# Exploring a minibinder's interface with shikimate kinase

The target is bacterial shikimate kinase.

Target sequence: MECSKRIYLIGSRGCGKTSVGVGLAKRLGCSFIDTDAFLCEMQGKSVSEIVDSEGWDAFRDCESAALIAATGDNAQVIATGGGMVLREQNRTFMREHGVVIFIDVPPTELARRLNADPLDAQRPSLTGKSLVDEIKEILAARMHLYDESSHITVDGTQSVQEIIDNIMELLETNPVS

Starting minibinder: MSQRRALKELFKLFERLAGEGKSLEEIYEASRKFAKDNNIPEEPFLDLYEVLKKMYEKYGPKFFQ

The two are predicted to dock like this:
């Protein structure tokens, strides 16, 4: 594939966007980028630092800028933050520039994964509630956005390799350039 | 320089000039020149510039410091 085909991975924090994204990019022979990592590199600040000093609105604006700036002229896999879908401009941009893949993981499994990762436990709470209850609320509020933004939905409870195999199969039967 | 790297540098250029107190007009002219010099196509340039301009208008130049 010699064109500028891009794949955007969307889904909740903890759904496996990084692991799936890295493996998928390797399988496709293209680059991988995480928009949160790219945003932090551009800003010289962590996500927590941006939110604490400037607030969530400013972080979402930075997130939109990072999405656009991370867009290359080559094939690539782009993992996005869980809230990327909140802005219509981001949803439109992703659908116009590539294939959007939603990695669907139930709230209890998301909570299990996030509890096991101490770096994720340091992120600011969005609601101030228990992790499981917070995830359920966030996912309930966002599920329709993930559904309407995506071209493809995959079961994120499978192994990373199975998820990648499924994505590759779907891309082979429905190529986008 | 790849397009992604060039767009990242364009972002940093905007930040620097805004932090130095340049006007949006001055920033646009510098950003446009940078985009031309680094072969950034018009569409990705305008996409990024418009988001940054809106952030500048919403939060002011000190946001970028």
């Amino acid at each position: 594939m010699e064109c500028s085909k891009r794949i955007y991975l969307i889904g909740s924090r903890g759904c496996g966007k990084t692991s799936v994204g890295v493996g998928l990019a390797k399988r496709l022979g293209c680059s991988f980028i995480d928009t949160d990592a790219f945003l932090c590199e551009m800003q010289g600040k962590s996500v927590s630092e941006i939110v604490d000093s400037e607030g969530w609105d400013a972080f979402r604006d930075c997130e939109s800028a990072a999405l656009i700036a991370a867009t290359g002229d080559n094939a690539q896999v782009i993992a996005t933050g869980g809230g990327m879908v909140l802005r219509e401009q981001n949803r439109t941009f992703m659908r116009e520039h590539g294939v959007v893949i939603f990695i669907d993981v139930p709230p209890t499994e998301l909570a299990r994964r996030l509890n096991a990762d101490p770096l994720d436990a340091q992120r600011p709470s969005l609601t101030g509630k228990s992790l499981v209850d917070e995830i359920k609320e966030i996912l309930a509020a966002r599920m329709h956005l993930y559904d309407e933004s995506s071209h493809i939905t995959v079961d994120g409870t499978q192994s990373v390799q199975e998820i990648i195999d499924n994505i590759m199969e779907l891309l082979e039967t429905n190529p986008v350039s | 320089m790849s397009q992604r790297r060039a767009l990242k540098e364009l972002f940093k250029l905007f930040e620097r000039l805004a932090g130095e107190g340049k006007s949006l007009e001055e920033i646009y002219e510098a950003s446009r020149k940078f985009a031309k010099d680094n072969n950034i196509p018009e569409e990705p340039f305008l996409d990024l510039y418009e988001v940054l301009k809106k952030m500048y208008e919403k939060y002011g130049p000190k946001f970028f410091q």

Every structure here is modelled, and every effect on binding comes from a computed interface score rather than an experiment.

## Along binder helix 1

Q: What does the binder substitution Q3L do?

A: It leaves predicted binding about the same. Leucine keeps glutamine's contact with target D73 and adds G72. Elsewhere, binder R4 gains a hydrogen bond to target Q76, while binder F11 loses contact with target Q43. The starting design remains the running best.

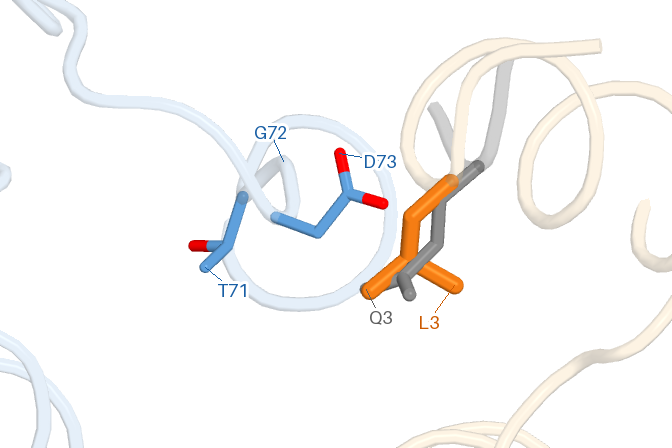
Q3L near target T71, G72 and D73, with the old side chain gray, the new one orange and target residues blue. Throughout, dashed lines are the polar contacts of just the one model drawn; the discussion ignores those that don't recur across predictions.

Q: Farther along the helix, how does E15R fare?

A: It is predicted to boost binding, and joins the running best. Glutamate only grazes target M42 and Q43, whereas arginine hydrogen-bonds to their backbone. Its long side chain probably helps by offering donors to backbone carbonyls, which glutamate cannot do.

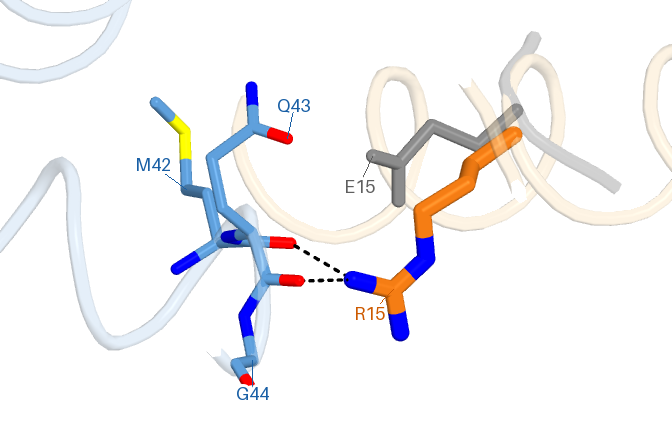
E15R beside target M42, Q43 and G44.

## Binder helix 3 and its surroundings

Q: What follows from F63L, in the loop after helix 3?

A: The mutant is about level by the score and is not kept. Leucine still rests against target E54 and C62 but loses A58, suggesting that the aromatic ring is dispensable here.

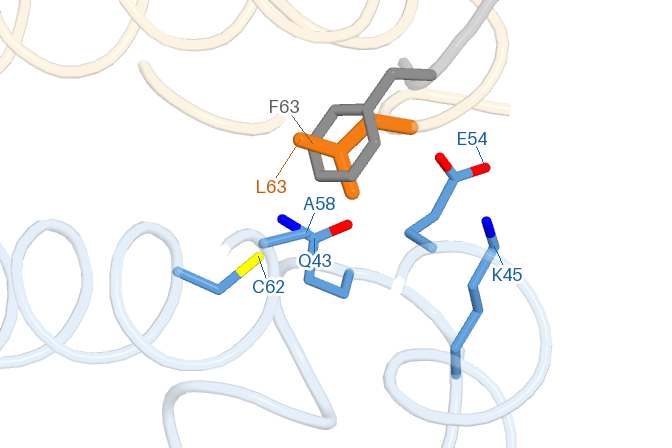
F63L with target E54, A58 and C62.

Q: How does K58F, in helix 3, compare with the running best?

A: It is inferior by the score. Lysine forms a salt bridge with target D61, while phenylalanine finds no lasting partner. A positive charge seems better suited to this acidic spot, and lysine stays.

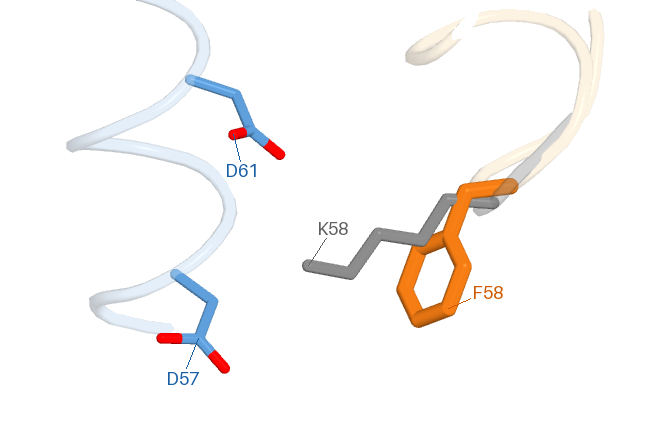
K58F near target D57 and D61.

Q: What about D37E in helix 2 together with P61A in the loop?

A: Predicted binding hardly moves, and neither is retained. Neither position makes sustained contact with the target before or after, which probably explains the indifference.

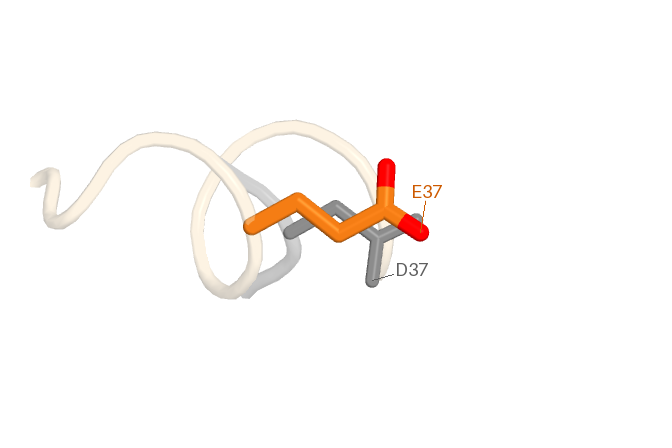
D37E, with no target residue close enough to draw.

Q: Back in helix 3, what is the effect of Y59V?

A: It is predicted to diminish binding sharply and is dropped. Tyrosine lies against target A58 and D61, hydrogen-bonding to D61 and to the backbone of D57 and A58. The mutant cannot be placed reliably on the target, plausibly because valine has neither the reach nor the polar group for that network.

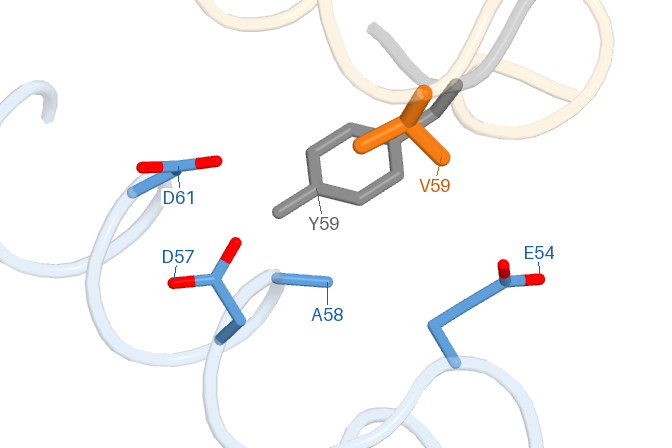
Y59V with target D57, A58 and D61.

Q: What happens with L48K, in the same helix?

A: This mutant is far inferior by the score, so leucine stays. Leucine covers target A65 and A69; with lysine, no convincing bound arrangement emerges. Burying a charge against these small nonpolar residues is probably costly.

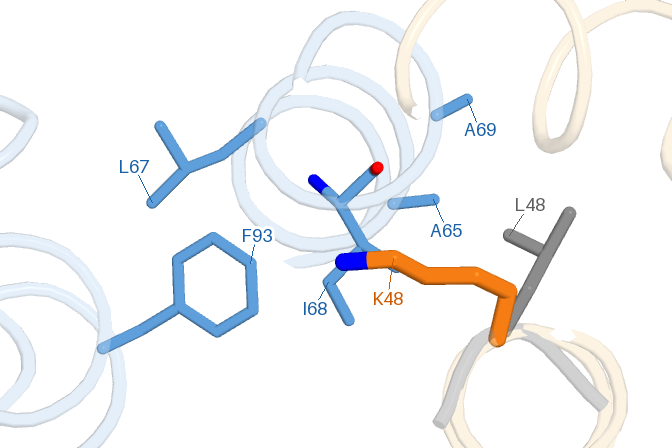
L48K laid onto the earlier design's pose, near target A65, I68 and A69.

Q: And if L48K is paired with the neighbouring D47M?

A: The pair is predicted to diminish binding greatly and is discarded. In the running best, binder D47 touches target I68, beside the leucine's alanine patch. The mutant's placement is again uncertain. Methionine does not rescue the lysine, though its own effect remains unknown.

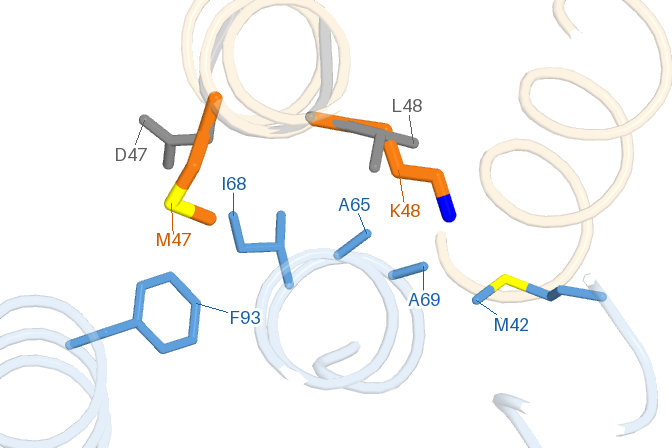
L48K and D47M laid onto the earlier design's pose, near target A65, I68 and A69.

## Across the binder's contact face

Q: What comes of combining R4W in helix 1 with F63H in the loop?

A: The combination is inferior by the score and is set aside. Tryptophan keeps arginine's contacts with target I33 and F38, trades A70 for G72 and D73, and hydrogen-bonds to D73. Histidine adds a hydrogen bond to target E54 but loses A58 and C62. New hydrogen bonds thus guarantee nothing, and neither substitution can be blamed alone.

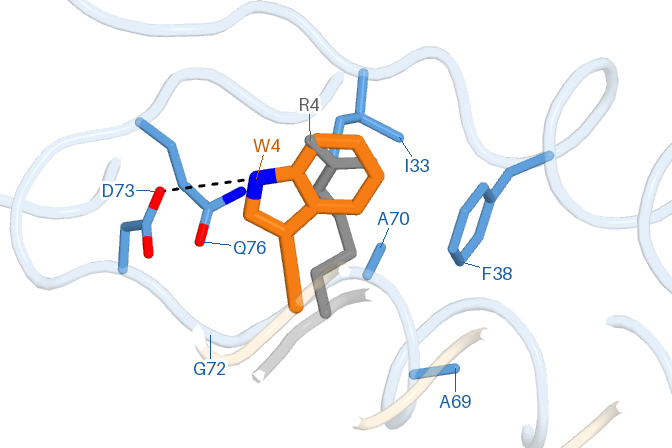
R4W among target I33, F38, A70, G72 and D73.

Q: How does helix 1 take F11K?

A: Binding is predicted to diminish steeply, and the mutant is rejected. Phenylalanine nestles against target M42 and Q43, but lysine yields no trustworthy model of the complex. The methionine probably favors a broad ring over a charged chain.

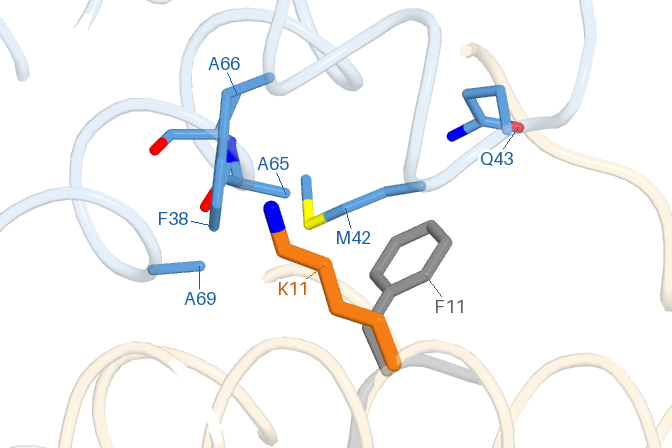
F11K laid onto the earlier design's pose, near target F38, M42 and Q43.

Q: One turn earlier, what does K8F do?

A: It is superior by the score and enters the running best. Lysine contacts target F38 and E41, forming a salt bridge with the latter. Phenylalanine gives up that bridge but touches both residues and adds M42. Nonpolar packing appears to be worth more here than the charge pair.

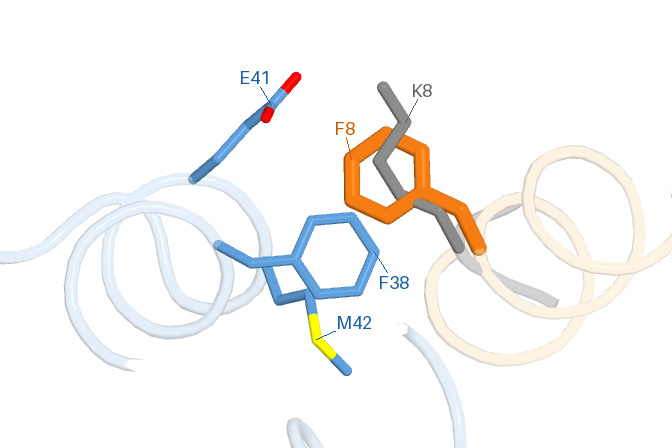
K8F beside target F38, E41 and M42.

Q: Where does V51L, in helix 3, leave the design?

A: It is inferior by the score, so valine remains. Valine sits against target A65 and I68, while leucine keeps A65 but exchanges I68 for S64. The longer side chain may fit less well, trading a hydrophobic partner for a polar one.

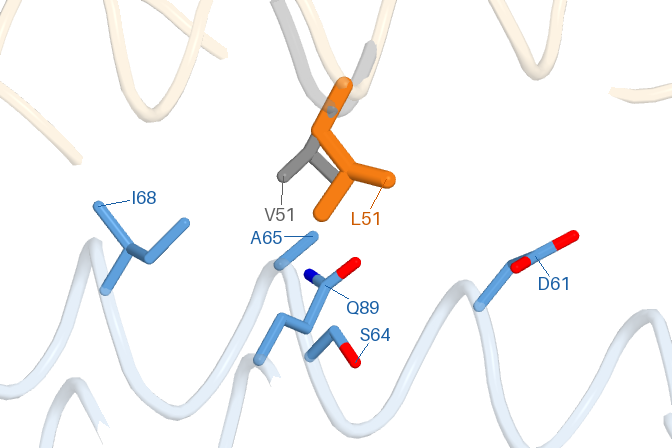
V51L with target S64, A65 and I68.

Q: Returning to helix 1, how does F11Y fare?

A: The substitution is predicted to boost binding and is carried forward. Tyrosine preserves the ring's contact with target M42 and adds hydrogen bonds to that residue's backbone and to target Q43. Together with F11K, this suggests that polarity is welcome when it comes on an aromatic ring.

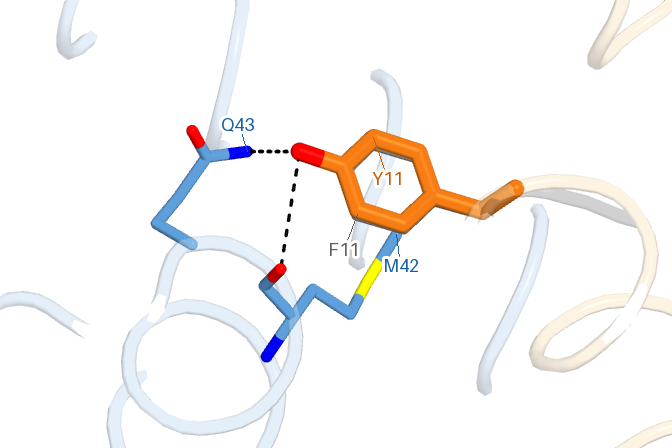
F11Y beside target M42 and Q43.

Q: What does Y59H do in helix 3?

A: It is predicted to diminish binding, and tyrosine stays. Histidine still touches target A58 and hydrogen-bonds to D61, but loses the bonds to D57 and the A58 backbone, along with packing against D61. Keeping part of the network may explain why it suffers less than valine.

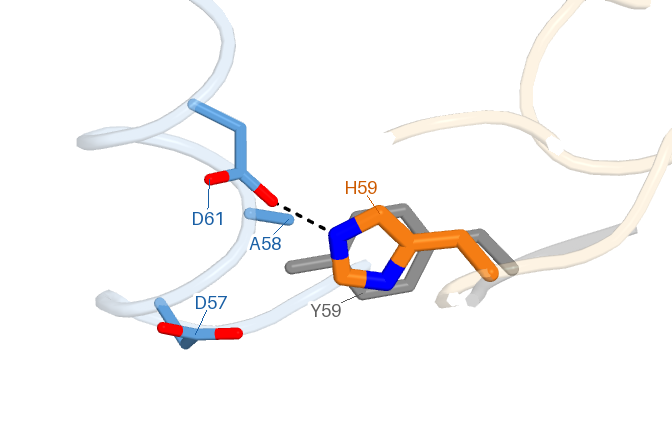
Y59H near target D57, A58 and D61.

Q: What is the effect of R4Y, in helix 1?

A: The mutant is far inferior by the score and is not adopted. Tyrosine meets target I33, F38 and A70 just as arginine does, and binder L48 even gains contact with target A69. The contacts do not explain this loss.

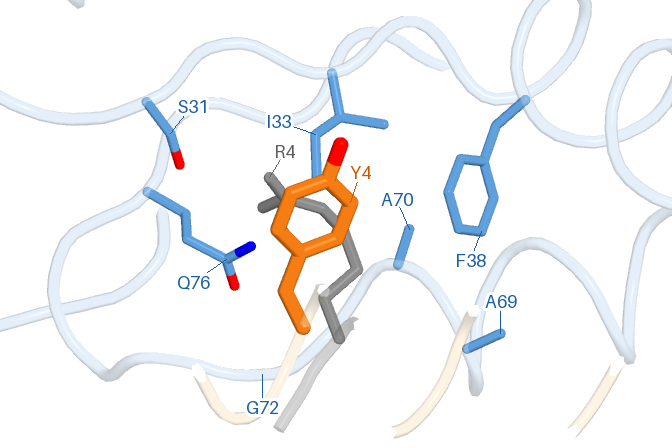
R4Y among target S31, I33, F38 and A70.

Q: How does F8L, in the same helix, compare?

A: Predicted binding is essentially unchanged, so the running best keeps phenylalanine. Both side chains cover target F38, E41 and M42, implying that this site favors hydrophobic bulk without requiring a ring.

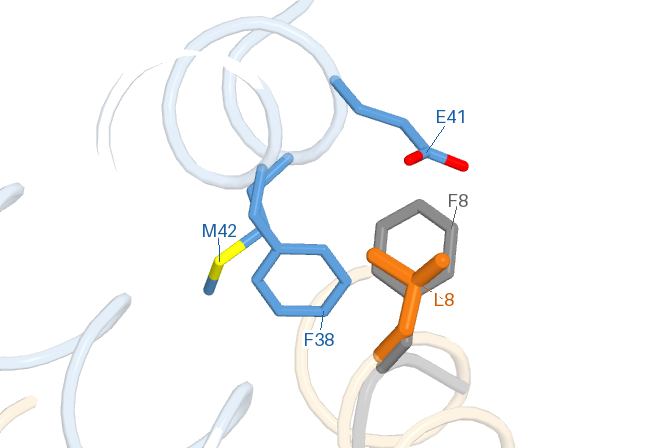
F8L with target F38, E41 and M42.

## Binder helix 3 and the adjoining loop

Q: What happens when L52A in helix 3 accompanies F63L in the loop?

A: The pair is superior by the score, and both join the running best. Binder L52 only brushes target A65, and alanine has no stable contact. Binder L63 keeps target E54, loses A58 and C62, and uses its backbone to hydrogen-bond to target Q43 and K45. Binder Y11 and R15 also gain packing against target Q43, as does binder L48 against target A69.

The smaller alanine may let the loop settle differently. However, F63L alone makes little difference on an earlier design and L52A is never tried alone, so the credit stays with the pair.

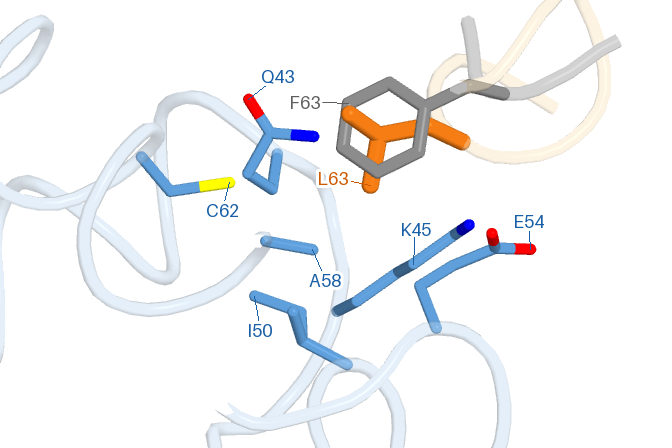
F63L near target Q43, K45 and E54.

Q: Next door in the loop, what does K62V do?

A: It is predicted to diminish binding severely, so lysine is kept. The lysine's backbone hydrogen-bonds to target K45, whereas valine holds no lasting contact. The binder also shifts: its R5 gains a salt bridge with target E41, but its R4, F8 and Y11 lose packing against target A70, E41 and M42, respectively. Valine branches close to the backbone and may disfavor the loop shape that supports the original fit.

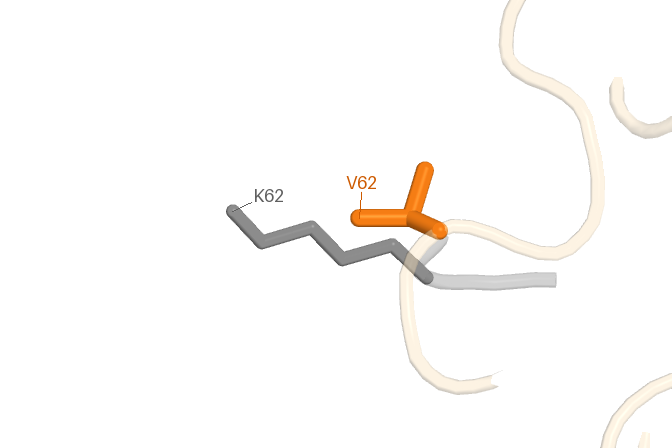
K62V, with the old binder laid onto the new pose and no target residue close enough to draw.

## The whole interface

The overall best design carries K8F, F11Y, E15R, L52A and F63L. It is far superior to the start by the score, and its interface is predicted with confidence.

Final sequence: MSQRRALFELYKLFRRLAGEGKSLEEIYEASRKFAKDNNIPEEPFLDLYEVAKKMYEKYGPKLFQ

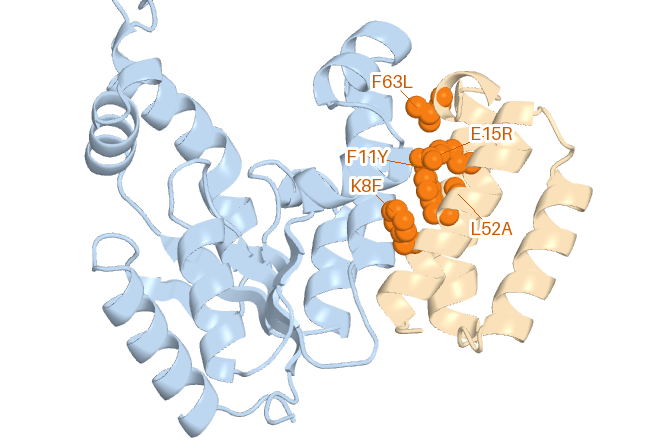
The final complex, with the target pale blue, the binder pale orange and side chains that differ from the start as orange spheres.

On binder helix 1, the predictions favor phenylalanine or leucine at position 8 against target F38, E41 and M42, tyrosine at 11 against target M42 and Q43, and arginine at 15 to reach the nearby target backbone. Arginine is also preferred at 4, where it lies against target I33, F38 and A70 and hydrogen-bonds to S31.

On binder helix 3, they favor leucine at 48 and valine at 51 over the nonpolar patch of target A65, I68 and A69. Lysine at 58 and tyrosine at 59 supply a salt bridge and hydrogen bonds around target D61. The binder's loop adds backbone hydrogen bonds to target Q43 and K45, with lysine at 62 and with leucine at 63 accompanied by alanine at 52.

The predictions disfavor lysine at binder positions 11 and 48, tyrosine at 4, leucine at 51, phenylalanine at 58, shorter side chains at 59 and valine at 62.